Engineer: The target is thioredoxin from Pseudomonadota, with this sequence: MYHIHDETKGLIFDVTEESFQKQVIEASHIKPILVDFWADWCAPCRMLTPILETAVAEYAGSWYLAKVEVDDNMRLAGHYKLRGFPTVLLFKDGEIIGRFASAKPLHWVREFIDEHL

The starting design is an 84-residue minibinder: HLSEEVLEEFTGAALGMFEYWKGANKKHRAKMLRFAEEFLEFAIEGGEKDIAIYFSKLAEIFKNPPKGSSKEEIYERIRKLLEQ

Computed backbone of the complex, before any changes:
């Protein structure tokens, strides 16, 4: 688990091209992973970040939040054919089971999580 | 040429990216152009023709920004660019 001990106490972690297989794909067999693809030039990404941080805390470890900065992980983001940001992918059992784009309010995020998990 | 459904989806995505670009400083605008160009290369490498059209035109938008007084005008200009 790269970087998890540096920034969060187990719920939120940064993911890279090198760690994605282990930290997202494989880890999603244990607990669902919500993946936020973001960029610093994307203002709605900055709006969505605190909303996702609130949501992951509210769910108390029922799922984890992985953060992928696109400018440093272009090949990974290109693999998922992302056209705009933010883009959020929900992984469970190694598969994408849900996705959304653009910033969403907290109540919308709660409903999205509850619908898919 | 893009299907009507894909054209609408791509136009909306490109409009969103252009709105970020308008509010971006010089450093962020450079990053956005690099993003469009790198993803164009990825789309070509992967044989994704529709995605390649999208990123090619997105890069063109960042290099030659469309003009308009409303979101609707900008949307239509972007849509026309993607239809080419």
């Amino acid at each position: 688990m790269y970087h998890i001990h540096d920034e969060t106490k187990g719920l939120i972690f940064d993911v890279t091209e090198e760690s994605f297989q282990k930290q997202v794909i494989e880890a999603s067999h244990i607990k669902p992973i919500l993946v936020d693809f973001w960029a610093d030039w994307c203002a709605p990404c900055r709006m969505l970040t605190p909303i996702l941080e609130t949501a992951v805390a509210e769910y108390a470890g029922s799922w984890y939040l992985a953060k992928v900065e696109v400018d440093d992980n272009m090949r990974l983001a290109g693999h998922y054919k992302l056209r705009g940001f933010p883009t959020v992918l929900l992984f469970k059992d190694g598969e994408i089971i849900g996705r959304f784009a653009s910033a969403k309010p907290l109540h919308w995020v709660r409903e999205f999580i509850d619908e898919h998990l | 040429h893009l299907s009507e459904e894909v054209l609408e989806e791509f136009t909306g995505a490109a409009l969103g990216m252009f709105e970020y670009w308008k509010g971006a400083n010089k450093k962020h605008r450079a990053k956005m152009l690099r993003f469009a160009e790198e993803f164009l290369e990825f789309a070509i490498e992967g044989g994704e023709k529709d995605i390649a059209i999208y990123f090619s035109k997105l890069a063109e938008i960042f290099k030659n920004p469309p003009k308009g007084s409303s979101k609707e005008e900008i949307y239509e200009r972007i849509r026309k660019l993607l239809e080419q």

Where does it sit on the target?

Analyst: Every structure and effect here is computed, not measured. The binder's first two helices surround the target's Trp41, with the first also reaching Cys42, Pro44 and Phe85. The second runs along a helical stretch of the target from Val70 to Gly78. The first and third meet Arg83, on a target loop.

Engineer: Round one changes Glu9 to Asn in the binder's first helix, where the glutamate forms a salt bridge with the target's Arg83. Is predicted binding preserved, improved or reduced?

Analyst: Reduced, so the start remains the working design. The variant has no reliable pose, but losing a negative charge near Arg83 is a plausible cause.

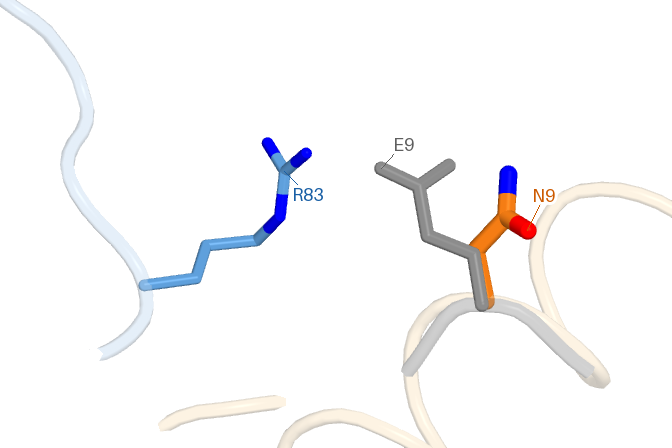
Glu9 to Asn beside the target's Arg83, with the old side chain gray, the new one orange and target residues blue. Only one of the repeated predictions is pictured each time, with dashes for its possible hydrogen bonds; a bond that most other predictions lack is treated as absent in the text.

Engineer: The binder's Phe42, in the second helix, rests on the target's Met74, Arg75 and Gly78. With Phe42 to Met, does the binder hold on any differently?

Analyst: Not really, by the prediction, and Phe42 stays. Methionine covers the same residues, although the binder's Tyr20 loses touch with the target's Cys42. This patch apparently accepts a nonpolar side chain without a ring.

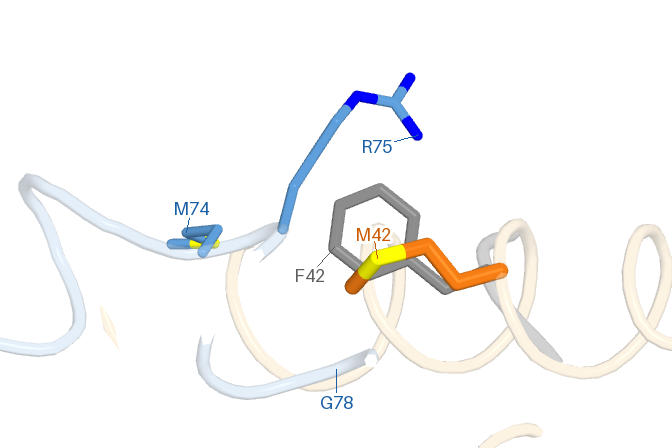
Phe42 to Met against the target's Met74, Arg75 and Gly78.

Engineer: Back at the binder's salt bridge to Arg83, does Glu9 to Arg tend to improve or spoil binding?

Analyst: It is predicted to spoil it badly. No dependable placement emerges. The substitution puts a positive charge beside the target's arginine, so repulsion probably adds to the loss of attraction.

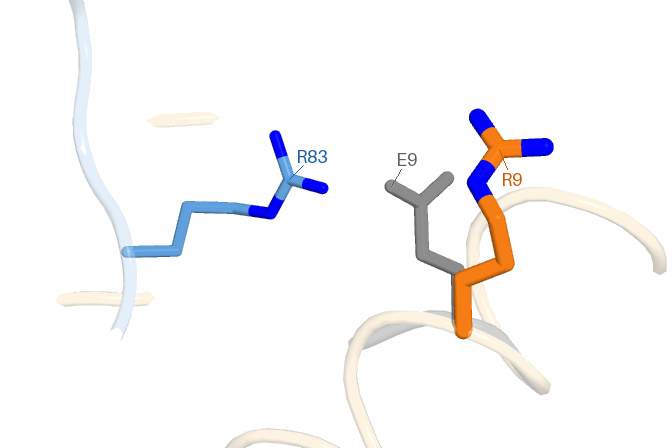
Glu9 to Arg, laid onto the earlier design's pose, near the target's Arg83.

Engineer: Next come His28 to Trp and Phe35 to Gln together, in the binder's second helix. The histidine touches the target's Asp40 and Trp41, and the phenylalanine its Trp41, Val70 and Phe85. Is binding preserved, improved or reduced?

Analyst: Greatly reduced in the prediction, with the pose left uncertain. Glutamine may leave a hydrophobic patch poorly covered, or tryptophan may crowd its neighbours. The two effects cannot be separated.

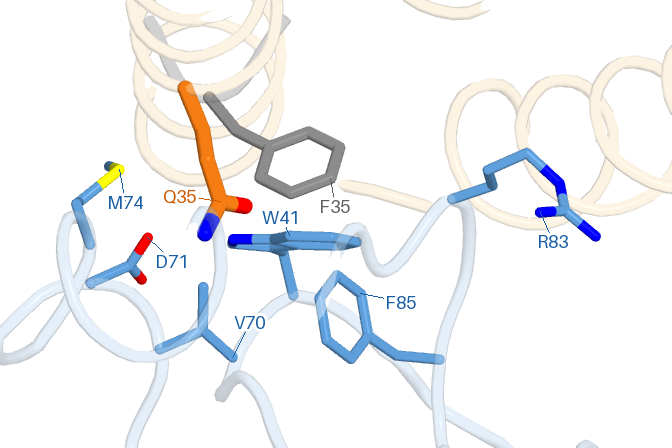
Phe35 to Gln, laid onto the earlier pose, among target residues including Trp41, Val70 and Phe85.

Engineer: Tyr20, in the binder's first helix, contacts the target's Trp41, Cys42, Pro44 and Phe85, and hydrogen bonds to the Phe85 backbone. Does Tyr20 to Pro change its hold?

Analyst: Yes, the modelled hold is far weaker, and the binder cannot be placed with confidence. Proline lacks the backbone hydrogen a helix needs and has little reach, so it likely distorts the helix while giving up packing.

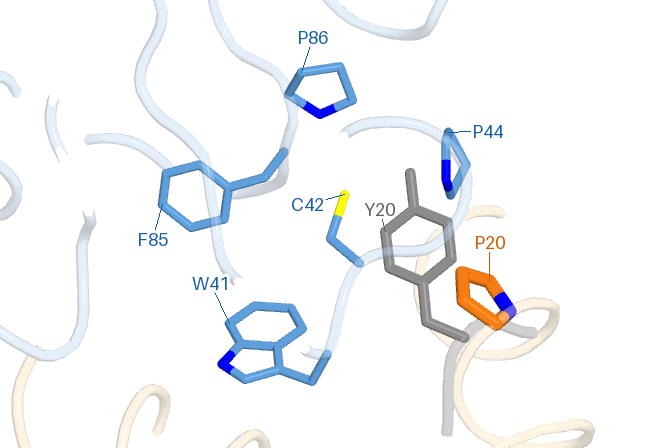
Tyr20 to Pro, laid onto the earlier pose, with the target's Trp41, Cys42, Pro44 and Phe85.

Engineer: The binder's Arg77, in the fourth helix, has no steady target contact. Does Arg77 to Lys help or harm binding?

Analyst: It seems to do neither in the prediction, and is not kept. Lysine also makes no lasting contact and retains the charge, which probably explains the tolerance.

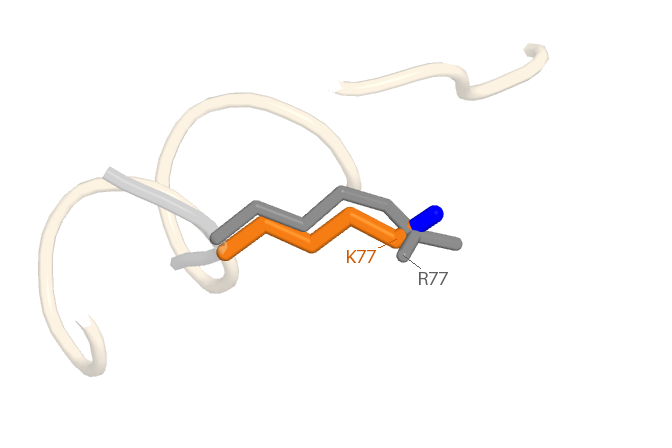
Arg77 to Lys, with no target residue close enough to draw.

Engineer: Phe55, in the binder's third helix, lies against the target's Arg83. Is binding preserved, improved or reduced after Phe55 to Glu?

Analyst: Predicted binding is sharply reduced, with no trustworthy pose. An acid near arginine might look attractive, but the ring may support both that side chain and the binder's own core, a job that suits glutamate poorly.

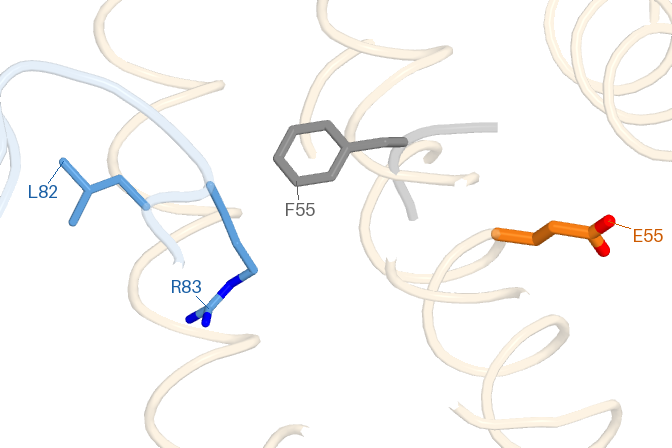
Phe55 to Glu, laid onto the earlier pose, beside the target's Leu82 and Arg83.

Engineer: The binder's Phe39, in the second helix, sits against the target's Met74, Ala77 and Gly78. If we swap Phe39 to Trp, does it hold on differently?

Analyst: Yes, it is expected to hold less well. Its new contacts are uncertain, but the larger ring may not fit so close to the target's helix.

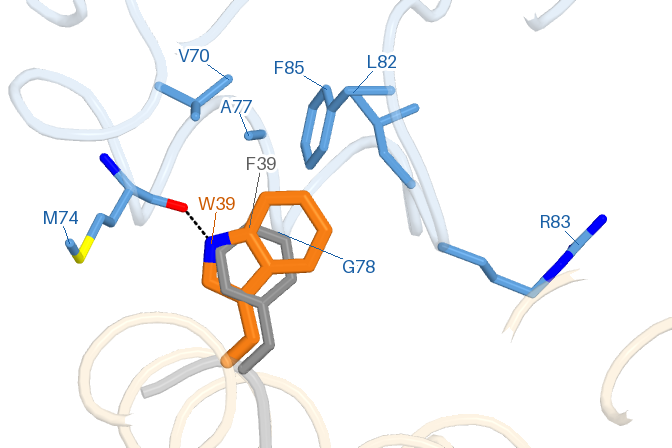
Phe39 to Trp among target residues including Met74, Ala77 and Gly78.

Engineer: Lys22, in the binder's first helix, makes no consistent contact with the target. Does Lys22 to Gln tend to improve or spoil binding?

Analyst: Neither, as computed, so Lys22 stays. Glutamine does not engage the target either, suggesting that this charge matters little to the interface.

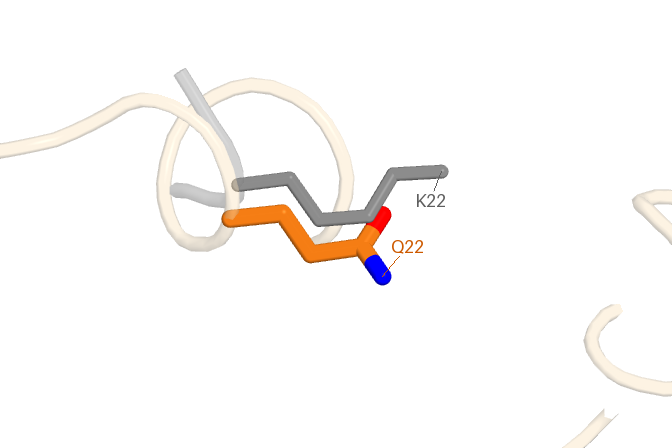
Lys22 to Gln, with no target residue near enough to show.

Engineer: Met32, in the binder's second helix, leans on the target's Trp41. Does Met32 to Lys preserve, improve or reduce binding?

Analyst: It greatly reduces predicted binding and leaves no convincing pose. Lysine is similarly long and flexible, but its charged tip is probably costly to bury beside the tryptophan.

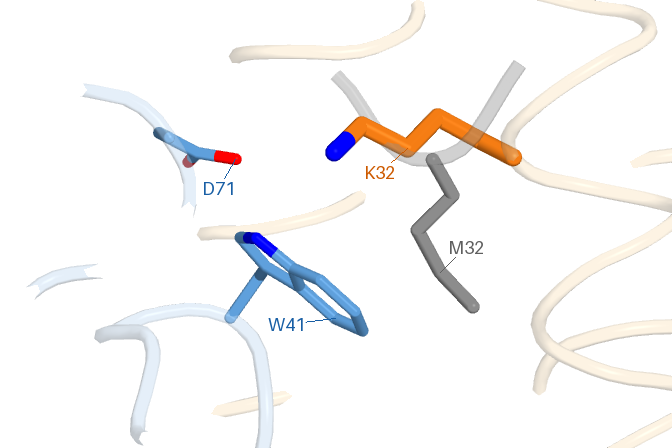
Met32 to Lys with the target's Trp41 and Asp71.

Engineer: This round combines Ala13 to Asp in the binder's first helix with Glu38 to Lys in its second. The alanine has no steady contact, and the glutamate touches the target's Met74. Is the hold any different?

Analyst: Yes, the predicted hold is far better, and this becomes the working design. Asp13 forms a salt bridge with the target's Arg83, while Lys38 still lies against Met74. The new bridge is an appealing explanation, but neither substitution appears alone, so the credit belongs to the pair.

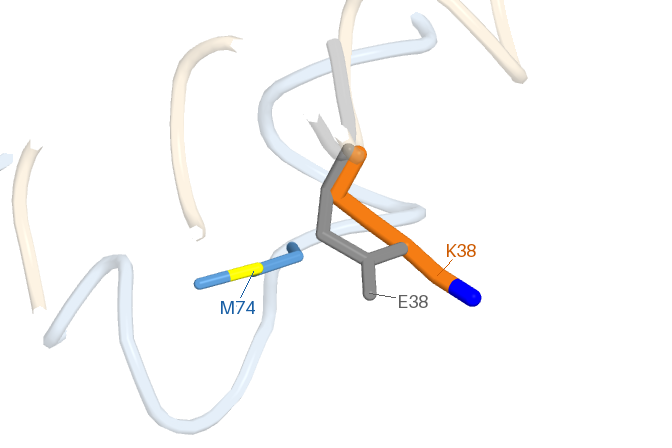
Glu38 to Lys beside the target's Met74.

Engineer: Now Asp13 to Tyr comes with Arg34 to Leu. The aspartate pairs with the target's Arg83, and Arg34, in the binder's second helix, touches the target's Met74. Do they improve or spoil binding?

Analyst: They are predicted to spoil it severely. Tyr13 rests against Arg83 without a salt bridge, and Leu34 has no steady contact. Either loss could be responsible, or both.

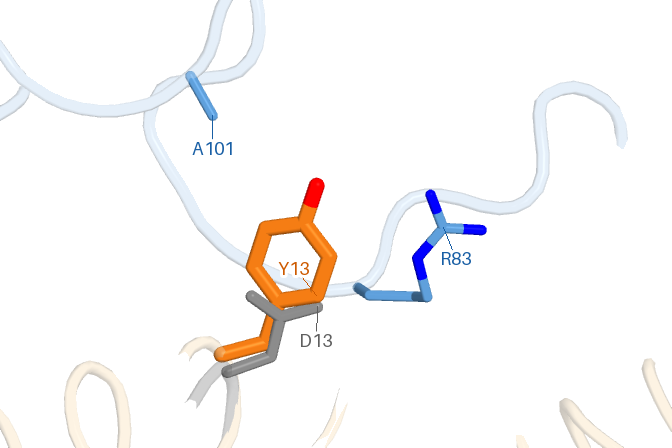
Asp13 to Tyr with the target's Arg83 and Ala101.

Engineer: Lys31, in the binder's second helix, forms a salt bridge with the target's Asp40 and lies along Trp41. Is binding preserved, improved or reduced with Lys31 to Asp?

Analyst: Reduced, according to the prediction. Asp31 still touches Trp41, but the bridge is gone. Placing one acid near another likely turns attraction into repulsion.

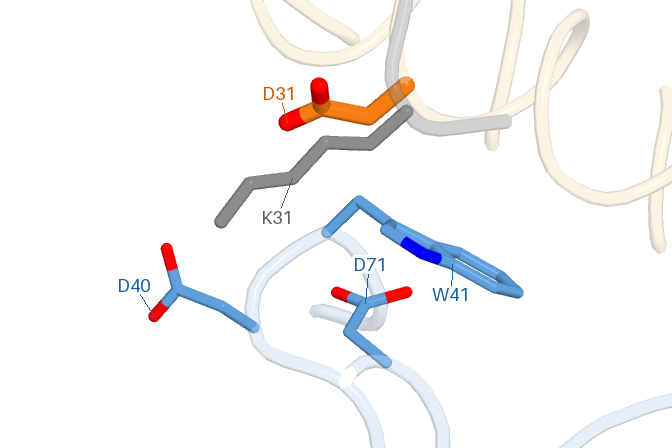
Lys31 to Asp near the target's Asp40, Trp41 and Asp71.

Engineer: In the working design, Tyr20 contacts the target's Trp41, Cys42 and Pro44 and hydrogen bonds to its Phe85 backbone. Does Tyr20 to Ile alter the hold?

Analyst: Yes, the modelled hold is much stronger, and Ile20 is carried forward. It touches Trp41, Cys42 and Pro44 without the hydrogen bond. A compact hydrophobic side chain may fit this surface better and, unlike proline, can maintain the helix.

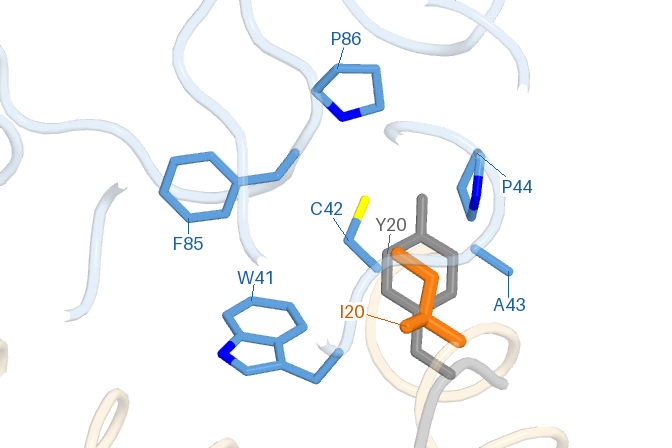
Tyr20 to Ile among target residues including Trp41, Cys42, Pro44 and Phe85.

Engineer: The binder's His28 now rests on the target's Trp41. Does His28 to Tyr tend to help or spoil binding?

Analyst: It seems to do neither in the prediction, so His28 stays. Tyrosine touches the target's Asp40 and Trp41, and the binder's Ile51 gains contact with the target's Lys81. The added contacts bring no evident benefit.

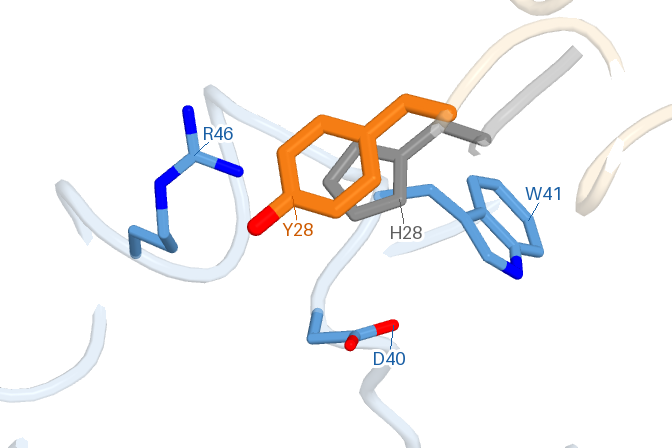
His28 to Tyr with the target's Asp40, Trp41 and Arg46.

Engineer: Returning to the binder's methionine against the target's Trp41, is binding preserved, improved or reduced by Met32 to Asp?

Analyst: Computed binding is greatly reduced, and the pose is unresolved. Both charges fare badly here, which suggests that the position needs nonpolar packing.

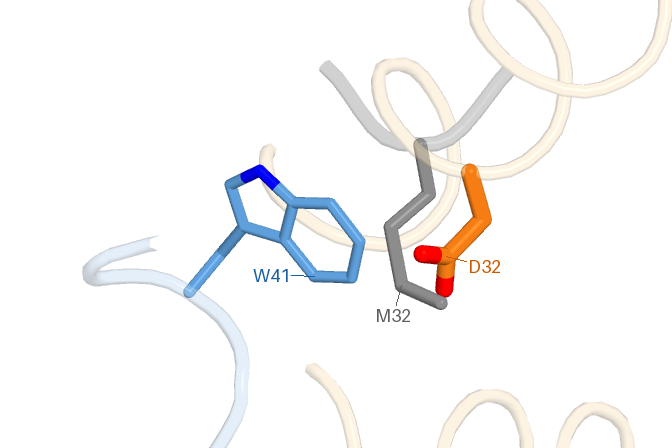
Met32 to Asp beside the target's Trp41.

Engineer: The binder's Phe39 still sits on the target's Met74, Ala77 and Gly78. With Phe39 to Gln, does it hold on any differently?

Analyst: Yes, it is predicted to hold better, and Gln39 joins the working design. It hydrogen bonds to the backbone of Met74 and Gly78. The binder's Phe35 also gains contact with the target's Ala77, and Ile51 with the target's Lys81. A slimmer side chain that can bond to backbone seems to suit this spot, consistent with tryptophan being too bulky.

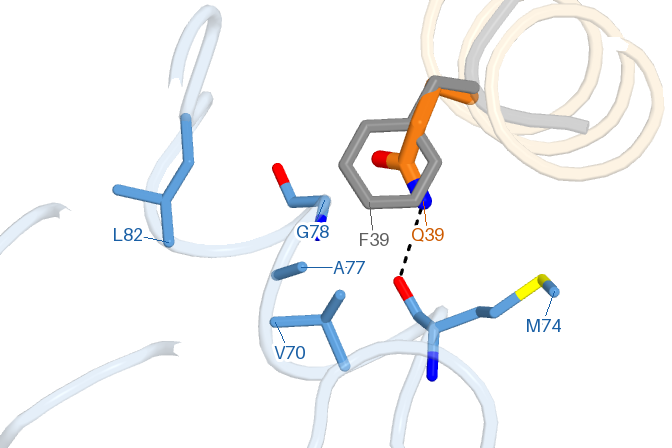
Phe39 to Gln among target residues including Met74, Ala77 and Gly78.

Engineer: The binder's Glu9 retains its salt bridge to the target's Arg83. Does Glu9 to Asp improve or spoil binding?

Analyst: Neither, as modelled, and Glu9 stays. The shorter aspartate only grazes Arg83. It keeps the negative charge that asparagine and arginine lack, and Asp13, absent in those rounds, may make a direct bridge from here less important.

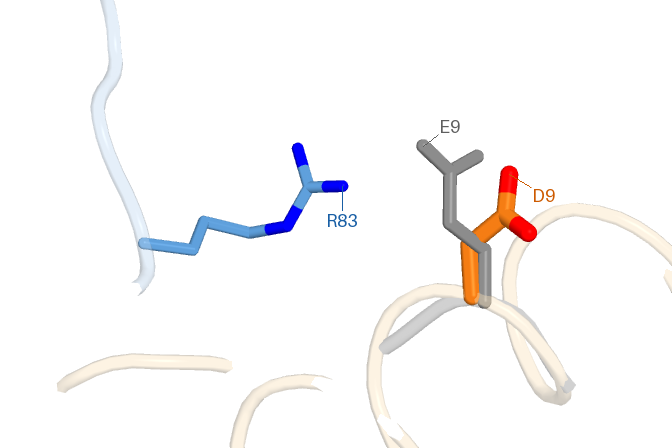
Glu9 to Asp near the target's Arg83.

Engineer: Ile44, in the binder's second helix, has no stable target contact. Is binding preserved, improved or reduced following Ile44 to Glu?

Analyst: Preserved in the prediction, and the working design is unchanged. Glutamate finds no steady partner on the target either, so the position probably lies outside the interface.

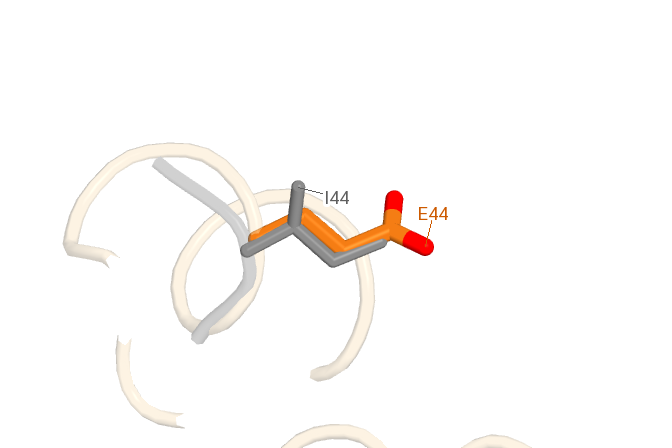
Ile44 to Glu, with no target residue within drawing distance.

Engineer: Which design ranks best overall?

Analyst: The one carrying Ala13 to Asp, Tyr20 to Ile, Glu38 to Lys and Phe39 to Gln. Its predicted binding is far better than the start's, and its interface is modelled with confidence. Its sequence is: HLSEEVLEEFTGDALGMFEIWKGANKKHRAKMLRFAEKQLEFAIEGGEKDIAIYFSKLAEIFKNPPKGSSKEEIYERIRKLLEQ

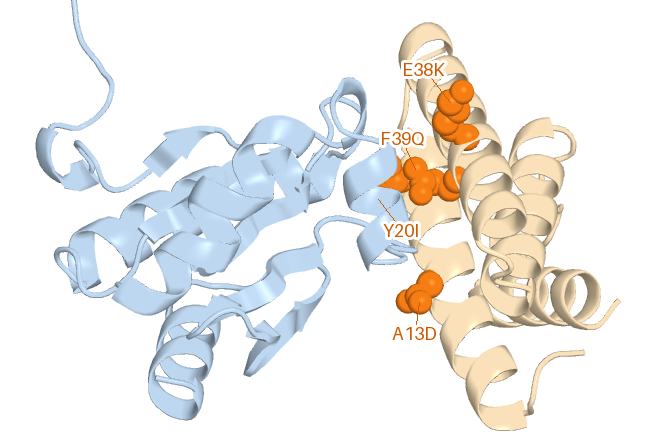
The whole final complex, with the target pale blue, the binder pale orange and the side chains that differ from the start as orange spheres.

Engineer: What does this target want from a binder?

Analyst: The predictions favor hydrophobic cover around the target's Trp41, supplied by the binder's Met17, Ile20, Met32 and Phe35, with a positive Lys31 beside the target's Asp40. Around the target's Arg83, they favor acids at binder positions 9 and 13, though the evidence for 13 comes only from paired substitutions. The binder's Phe10 and Tyr54 flank that arginine, and Tyr54 bonds to its backbone.

Along the target's helix near Met74, they favor glutamine at binder position 39 and accept phenylalanine or methionine at 42. The binder's Arg34 and Lys38 also lie against Met74, while its Glu45 and Glu48 pair with the target's Arg75 and Lys81, respectively.

In the binder, the predictions argue against reversing the charge at 9 or 31, and against a charge at 32, proline at 20, tryptophan at 39 and glutamate at 55. The substitutions away from the interface, at 22, 44 and 77, make little predicted difference.